The target was a zinc-binding protein from Pseudomonas.

Target sequence: MITAMNTAVWEATEHGVGRLDVVLEGKTLEFEFDSPAMNIVGFEHVATSDEDKAKVAKARELLLKPNALFSIADAANCSATSVKLESPLFGDKDDDHDEHAKGGDADHHEHSEIHGHYKFVCDAPAVLKRLDLSQIFKTFPDTKKLQVQLISPGGQSGAEVIAANPTLKF

Starting minibinder sequence: PRINVAEFGGNFPAIYEWLVENAGSEGEFERLLEEAAAQLGPHEQKRFRRLMPLMQRHDPDFLRRLRRRRQ

Predicted starting complex, target first:
């Protein structure tokens, strides 16, 4: 896997690599997911055909089911208090739901991005012993790696996670 | 001291450890943190600025570790 770098700025964005931040603090469990759209919908272009639009709609449906994606243990009794999913591809601002939905060129807008913020309150957070990310790789096979930052009472870890080794300890 | 964040890849806890080990004061820690953030793209900067205060809050030895560097 190749990490994309430029001379003055390091970026982790590359095809096949997504980003996930996990913070467990008290009874609050948060996930922040950020990925190139290619990893999720399988293409880099704006969705103009009905077939591409169907792939986008399907991906959105799957991303709105965080309990399945993050395999959150039932015993922790976690209830979602916020699910926020954002992408130009899901665009409520999509007079150009094709390639023009990105607007200006101020940032790194060569690829559409998908961002998800998920917040849970858990009655029994202490039972959360490991994070199992295998369902993300099964659900989105073009996602090959996740760069994960995990902060919890048990410690802090940064790791690259792949399907062959999809778990981290809290 | 000068940080090169590319050496750490996306491992923010490792960057945090470097900052604490190489700063001699809270002021220097903040300056080095900003220097590190300036080397990240916009997505990584947002993640970094959110996570670094959390890592500091979870480090009960933060101030003691800074004083050790000044020796």
């Amino acid at each position: 896997m190749i990490t994309a770098m430029n001379t003055a700025v390091w970026e982790a964005t590359e095809h096949g690599v997504g980003r996930l931040d996990v913070v467990l603090e008290g009874k609050t469990l948060e996930f922040e997911f950020d990925s190139p759209a290619m990893n999720i919908v399988g293409f880099e272009h704006v969705a103009t055909s009905d077939e591409d639009k169907a792939k986008v709609a399907k991906a959105r449906e799957l991303l709105l089911k965080p309990n399945a994606l993050f395999s959150i243990a039932d015993a922790a009794n976690c209830s979602a208090t916020s699910v926020k999913l954002e992408s130009p591809l899901f665009g409520d601002k999509d007079d150009d739901h094709d390639e023009h939905a990105k607007g200006g060129d101020a940032d790194h807008h060569e690829h559409s991005e998908i961002h998800g913020h998920y917040k849970f309150v858990c009655d029994a957070p202490a039972v959360l012993k490991r994070l199992d990310l295998s369902q993300i790789f099964k659900t989105f096979p073009d996602t090959k790696k996740l760069q994960v930052q995990l902060i919890s009472p048990g410690g802090q870890s940064g790791a690259e996670v792949i399907a062959a080794n999809p778990t981290l300890k809290f | 001291p000068r940080i090169n964040v590319a050496e750490f890849g996306g491992n923010f806890p490792a960057i945090y450890e470097w900052l604490v080990e190489n700063a001699g004061s809270e002021g220097e820690f903040e300056r080095l943190l900003e220097e590190a953030a300036a080397q990240l793209g916009p997505h990584e900067q947002k993640r970094f600025r959110r996570l670094m205060p959390l890592m500091q809050r979870h480090d009960p030895d933060f101030l003691r570790r800074l004083r050790r560097r000044r020796q």

All structures and binding outcomes described here were computed, not measured.

## Variant 1: A6W and R50Y

Replacing A6 and R50 of the starting binder with tryptophan and tyrosine gave a large predicted loss. A6 had only grazed target W10, while R50, on the binder's third helix, had formed salt bridges with target D21 and E30. The variant could not be placed reliably on the target, so its contacts were unknown. Losing the charge or adding bulk could have been responsible.

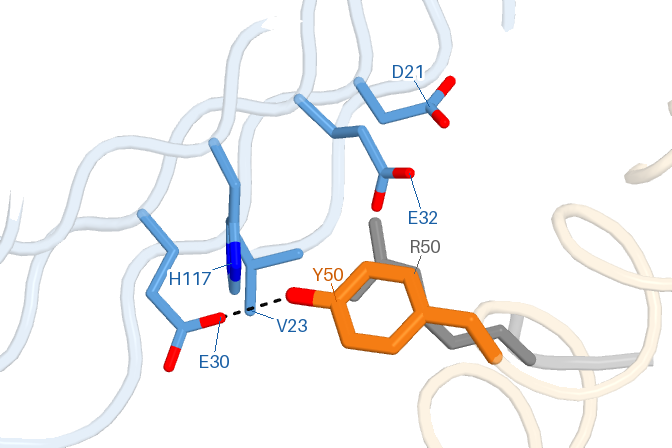
R50Y beside target D21, E30 and E32, with the old side chain gray, the new one orange and target residues blue. Here and below, any dashes link polar atoms that lie close in one sampled model; the description keeps to bonds found in a majority of the models.

## Variant 2: E44D

The predicted effect of E44D was positive, making this the running best. In the third helix, E44 had rested against target W10, E11 and R19, and the shorter aspartate kept just the salt bridge to R19. Binder H58 gained a hydrogen bond to target E25, but binder Q39 and G41 lost their backbone bonds to target W10, and binder R50 its bridge to target D21. These contacts did not readily explain the gain.

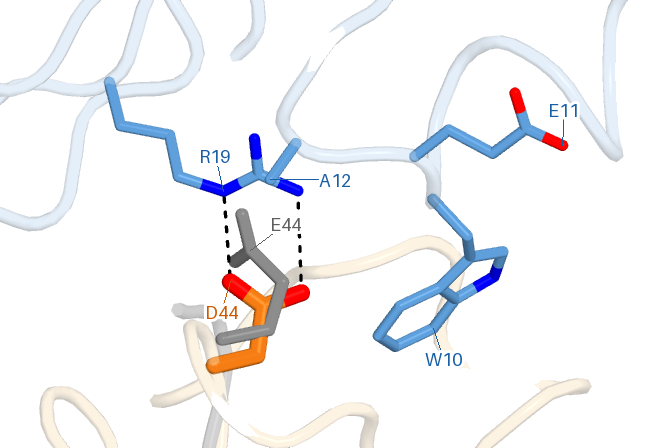
E44D with target W10, E11 and R19.

## Variant 3: H43F and R50M

Together, H43F and R50M produced a predicted loss. Phenylalanine leaned on target R19 and D34, which the histidine had only brushed. Methionine gave up the arginine's salt bridges to target E30 and E32, and binder R47 lost its hydrogen bond to the backbone of target Q147. Removing a positive charge from an acidic patch was a plausible cause, though neither replacement was tested alone.

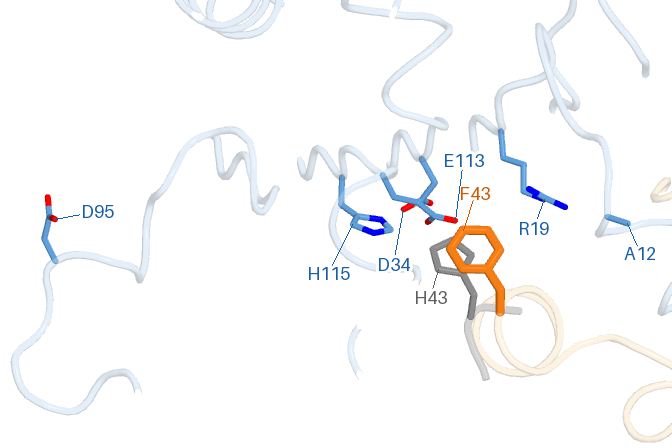
H43F near target R19, D34 and E113.

## Variant 4: R50K

With R50K, predicted binding was essentially unchanged, and the running best kept its arginine. Lysine made the same salt bridges to target E30 and E32, suggesting that a long, positive side chain mattered more here than arginine's particular shape.

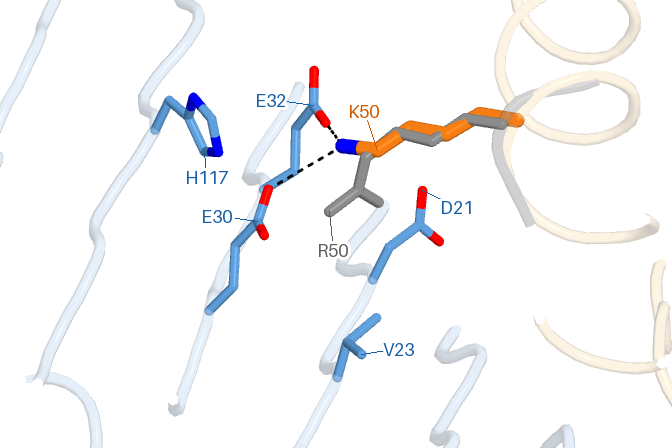
R50K facing target D21, E30 and E32.

## Variant 5: N11F

N11F brought a large predicted loss. In the loop before the binder's first helix, N11 had hydrogen-bonded to the backbone of target G158. Phenylalanine lay against target Q149 and G158 but could not make that bond, and the binder settled into a different position. Binder R47 lost its bond to target Q147 and binder L51 its contact with target Q149, while new contacts formed with target H115 and D34. The asparagine probably helped anchor the loop along the target's strand.

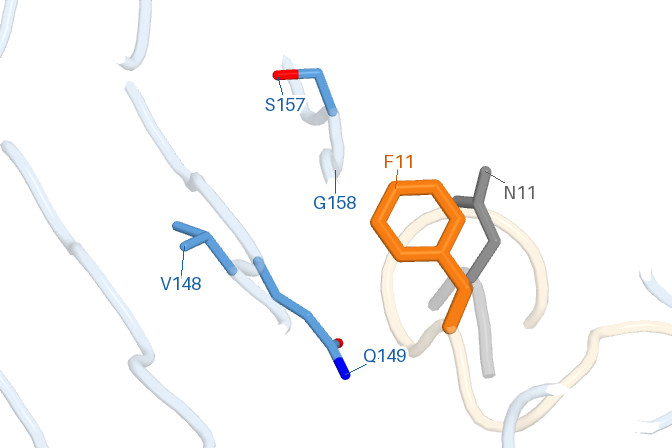
N11F next to target Q149, S157 and G158.

## Variant 6: M52F and H58N

A predicted gain followed M52F and H58N, and both entered the running best. Binder position 52 had no consistent contact with the target either way. At the end of the third helix, H58 had hydrogen-bonded to target E25 and touched I151. Asparagine stayed against I151 but bonded instead to target Q156 and the backbone of S152. Its compact amide seemed well suited to this polar edge, although an indirect contribution from F52 could not be excluded.

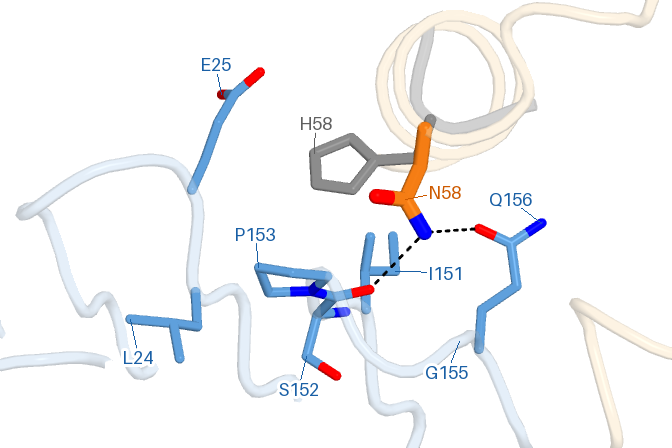
H58N among target E25, I151, S152 and Q156.

## Variant 7: P13V and L51E

For P13V with L51E, the predicted effect was strongly negative. In the first helix, valine kept the proline's contacts with target Q156 and S157 and added a backbone hydrogen bond to Q149. In the third, L51 had nestled against target D21, Q149 and I151. Glutamate retained only D21, setting one negative charge beside another, and the binder moved on the target. Repulsion and lost nonpolar contact were likely causes, but the valine may have shared the blame.

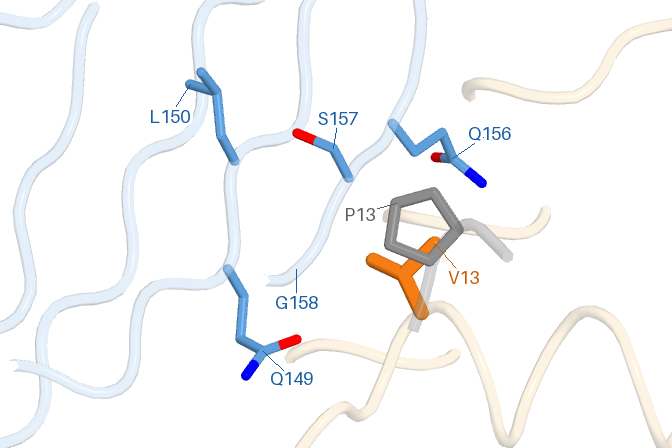
P13V alongside target Q149, Q156 and S157.

## Variant 8: R47E

Reversing a charge with R47E had a neutral predicted effect, and the replacement was not kept. R47, in the third helix, had formed a salt bridge with target D21 while lying near the positive target R19. Glutamate swapped these relationships, bridging to R19 and lying against D21. With opposite charges side by side on the target, attraction and repulsion may have balanced similarly for both residues.

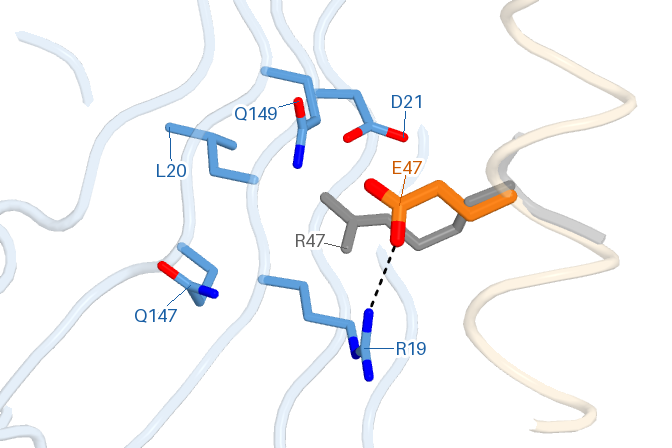
R47E by target R19, D21 and Q147.

## Variant 9: L54F and L66V

The pairing of L54F and L66V yielded a predicted gain and became the running best. L54, in the third helix, had leaned on target V23, whereas the phenylalanine ring also reached target E25 and I151. Position 66, in the binder's fourth helix, stayed off the interface. Fuller coverage of the nonpolar patch formed by V23 and I151 was the likelier explanation, though the two replacements were not separated.

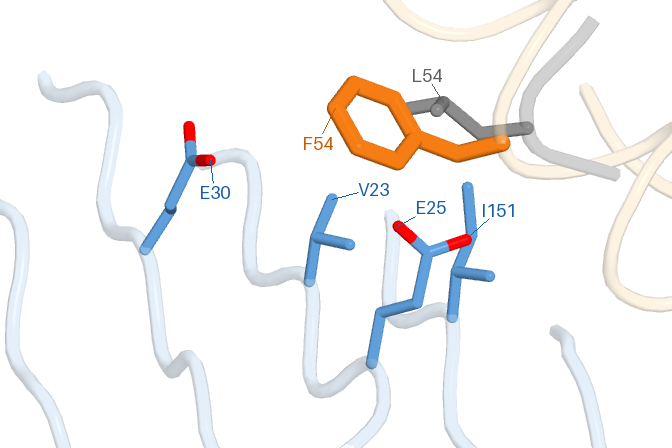
L54F against target V23, E25 and I151.

## Variant 10: L51N

On its own, L51N caused a large predicted loss. The leucine had sat against target D21, Q149 and I151, and with asparagine no dependable model of the complex emerged. Together with the earlier glutamate variant, this suggested that the middle of the interface needed a hydrophobic side chain, since even an uncharged polar one of similar size fared poorly.

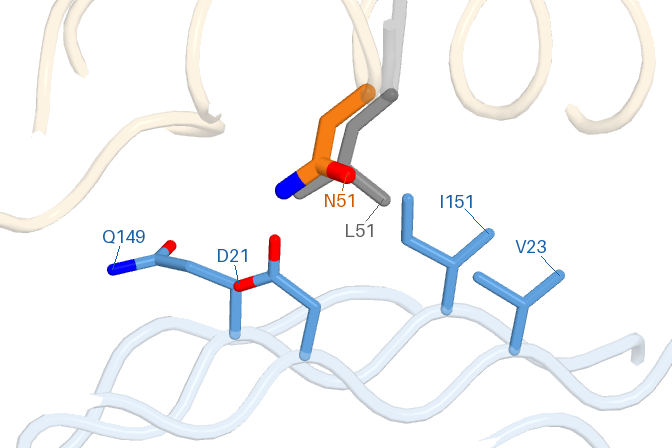
L51N with target D21, V23, Q149 and I151.

## Variant 11: F54L and N58Q

The predicted effect was negative when F54L was combined with N58Q. Leucine kept the contact with target V23 but no longer reached E25 or I151. Glutamine still touched target I151 but lacked the asparagine's hydrogen bonds to S152 and Q156, perhaps because an extra methylene misplaced its amide. Either change could have accounted for the loss.

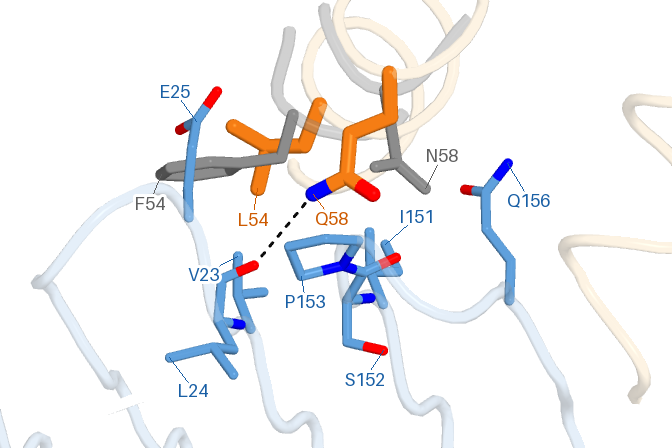
F54L and N58Q near target V23, E25, I151, S152 and Q156.

## Variant 12: P13Y and H43R

Introducing P13Y and H43R led to a large predicted loss. Tyrosine kept the proline's contact with target Q156 but not S157, and binder N58 lost its hydrogen bond to Q156. H43 had rested on target R19. Arginine there formed salt bridges with target D34 and E113, but also brought its positive charge near R19. The new bridges apparently did not offset the accompanying costs.

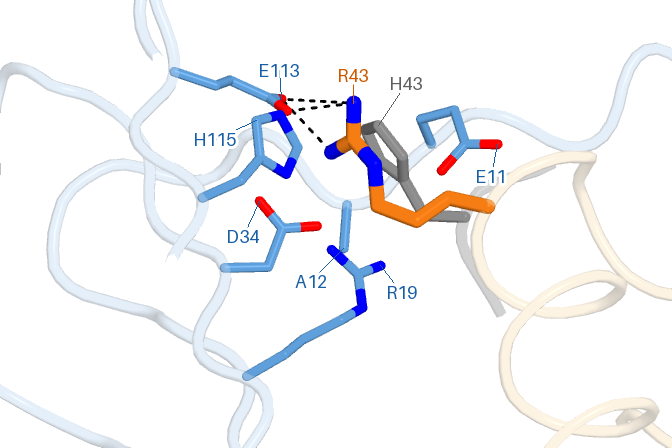
H43R among target R19, D34 and E113.

## Variant 13: R47K

R47K came out as a predicted loss despite preserving the charge. Lysine kept the salt bridge to target D21 and added bridges to E32 and D34. However, it lacked the arginine's close packing with D21 and hydrogen bond to the backbone of target Q147, and binder R50 lost its own bridge to D21. Since glutamate had been tolerated in an earlier background and had lain against D21, local fit may have mattered more here than charge.

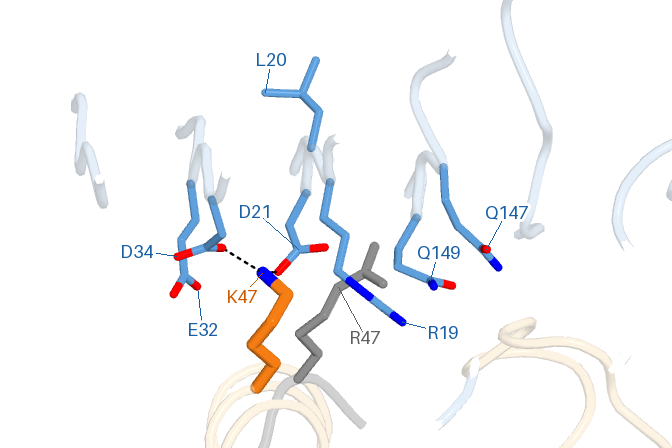
R47K with target R19, D21, E32, D34 and Q147.

## Variant 14: L40E and F54L

For L40E with F54L, the predicted effect was negative. In the binder loop before the third helix, L40 had only skimmed target A8, and glutamate made no lasting contact. Leucine at 54 again reached target V23 but not E25 or I151. Binder N58 traded its hydrogen bonds to target S152 and Q156 for one to E25. A second loss involving F54L supported the value of the ring, without isolating it.

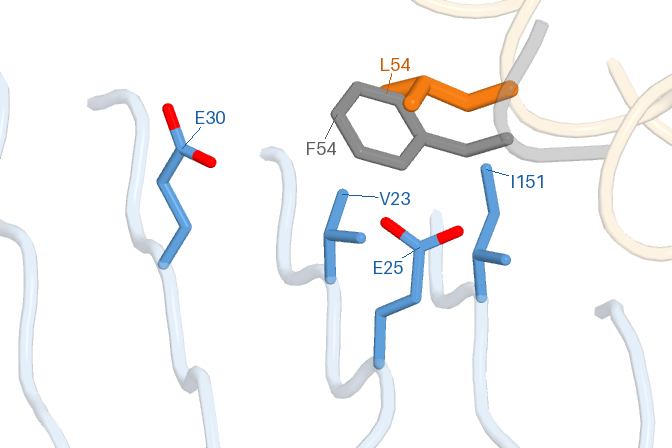
F54L beside target V23, E25 and I151.

## Variant 15: P13Y

Alone, P13Y resulted in a predicted loss. As before, tyrosine touched target Q156 but not S157, and binder N58 lost its hydrogen bond to Q156. The bulky ring may have disturbed a site that suited the compact proline. The loss was smaller than with H43R included, implying that the arginine had added to the damage in that pair.

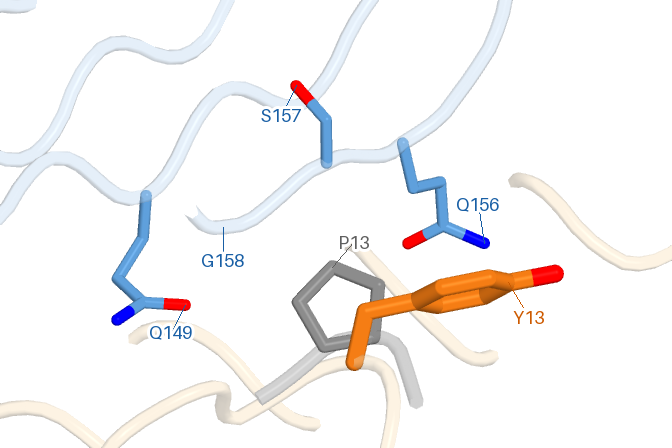
P13Y next to target Q156, S157 and G158.

## The overall best design

Variant 9 was the overall best, a large predicted gain over the start, with a confidently modelled interface. It carried E44D, M52F, L54F, H58N and L66V.

Final sequence: PRINVAEFGGNFPAIYEWLVENAGSEGEFERLLEEAAAQLGPHDQKRFRRLFPFMQRNDPDFLRRVRRRRQ

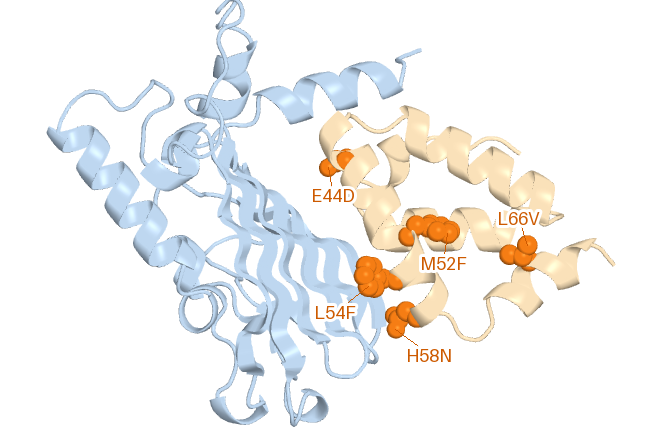
The final complex, with the target pale blue, the binder pale orange and side chains that differ from the start as orange spheres.

## What the predictions favored

The predictions favored a hydrophobic center on the binder's third helix, with L51, F54 and M55 covering the area around target V23 and I151. Polar residues bordered it: binder N58 bonded to target S152 and Q156, binder R57 paired with target E25, and arginine or lysine at 50 met the acidic patch around target E32. Near target R19 and D21, aspartate was preferred to glutamate at binder position 44, and arginine to lysine at 47, where glutamate was also tolerated.

Along the target strands, the favored arrangement had the backbones of binder G10 and F12 bonded to target Q149, binder N11 bonded to target G158, and the compact P13 against target Q156 and S157.

The predictions argued against polar residues at binder position 51 and aromatic rings at 11 or 13. Less certainly, because the evidence came from paired replacements, they also disfavored an uncharged residue at 50, arginine at 43, leucine at 54 and glutamine at 58. Extra salt bridges did not by themselves improve predicted binding.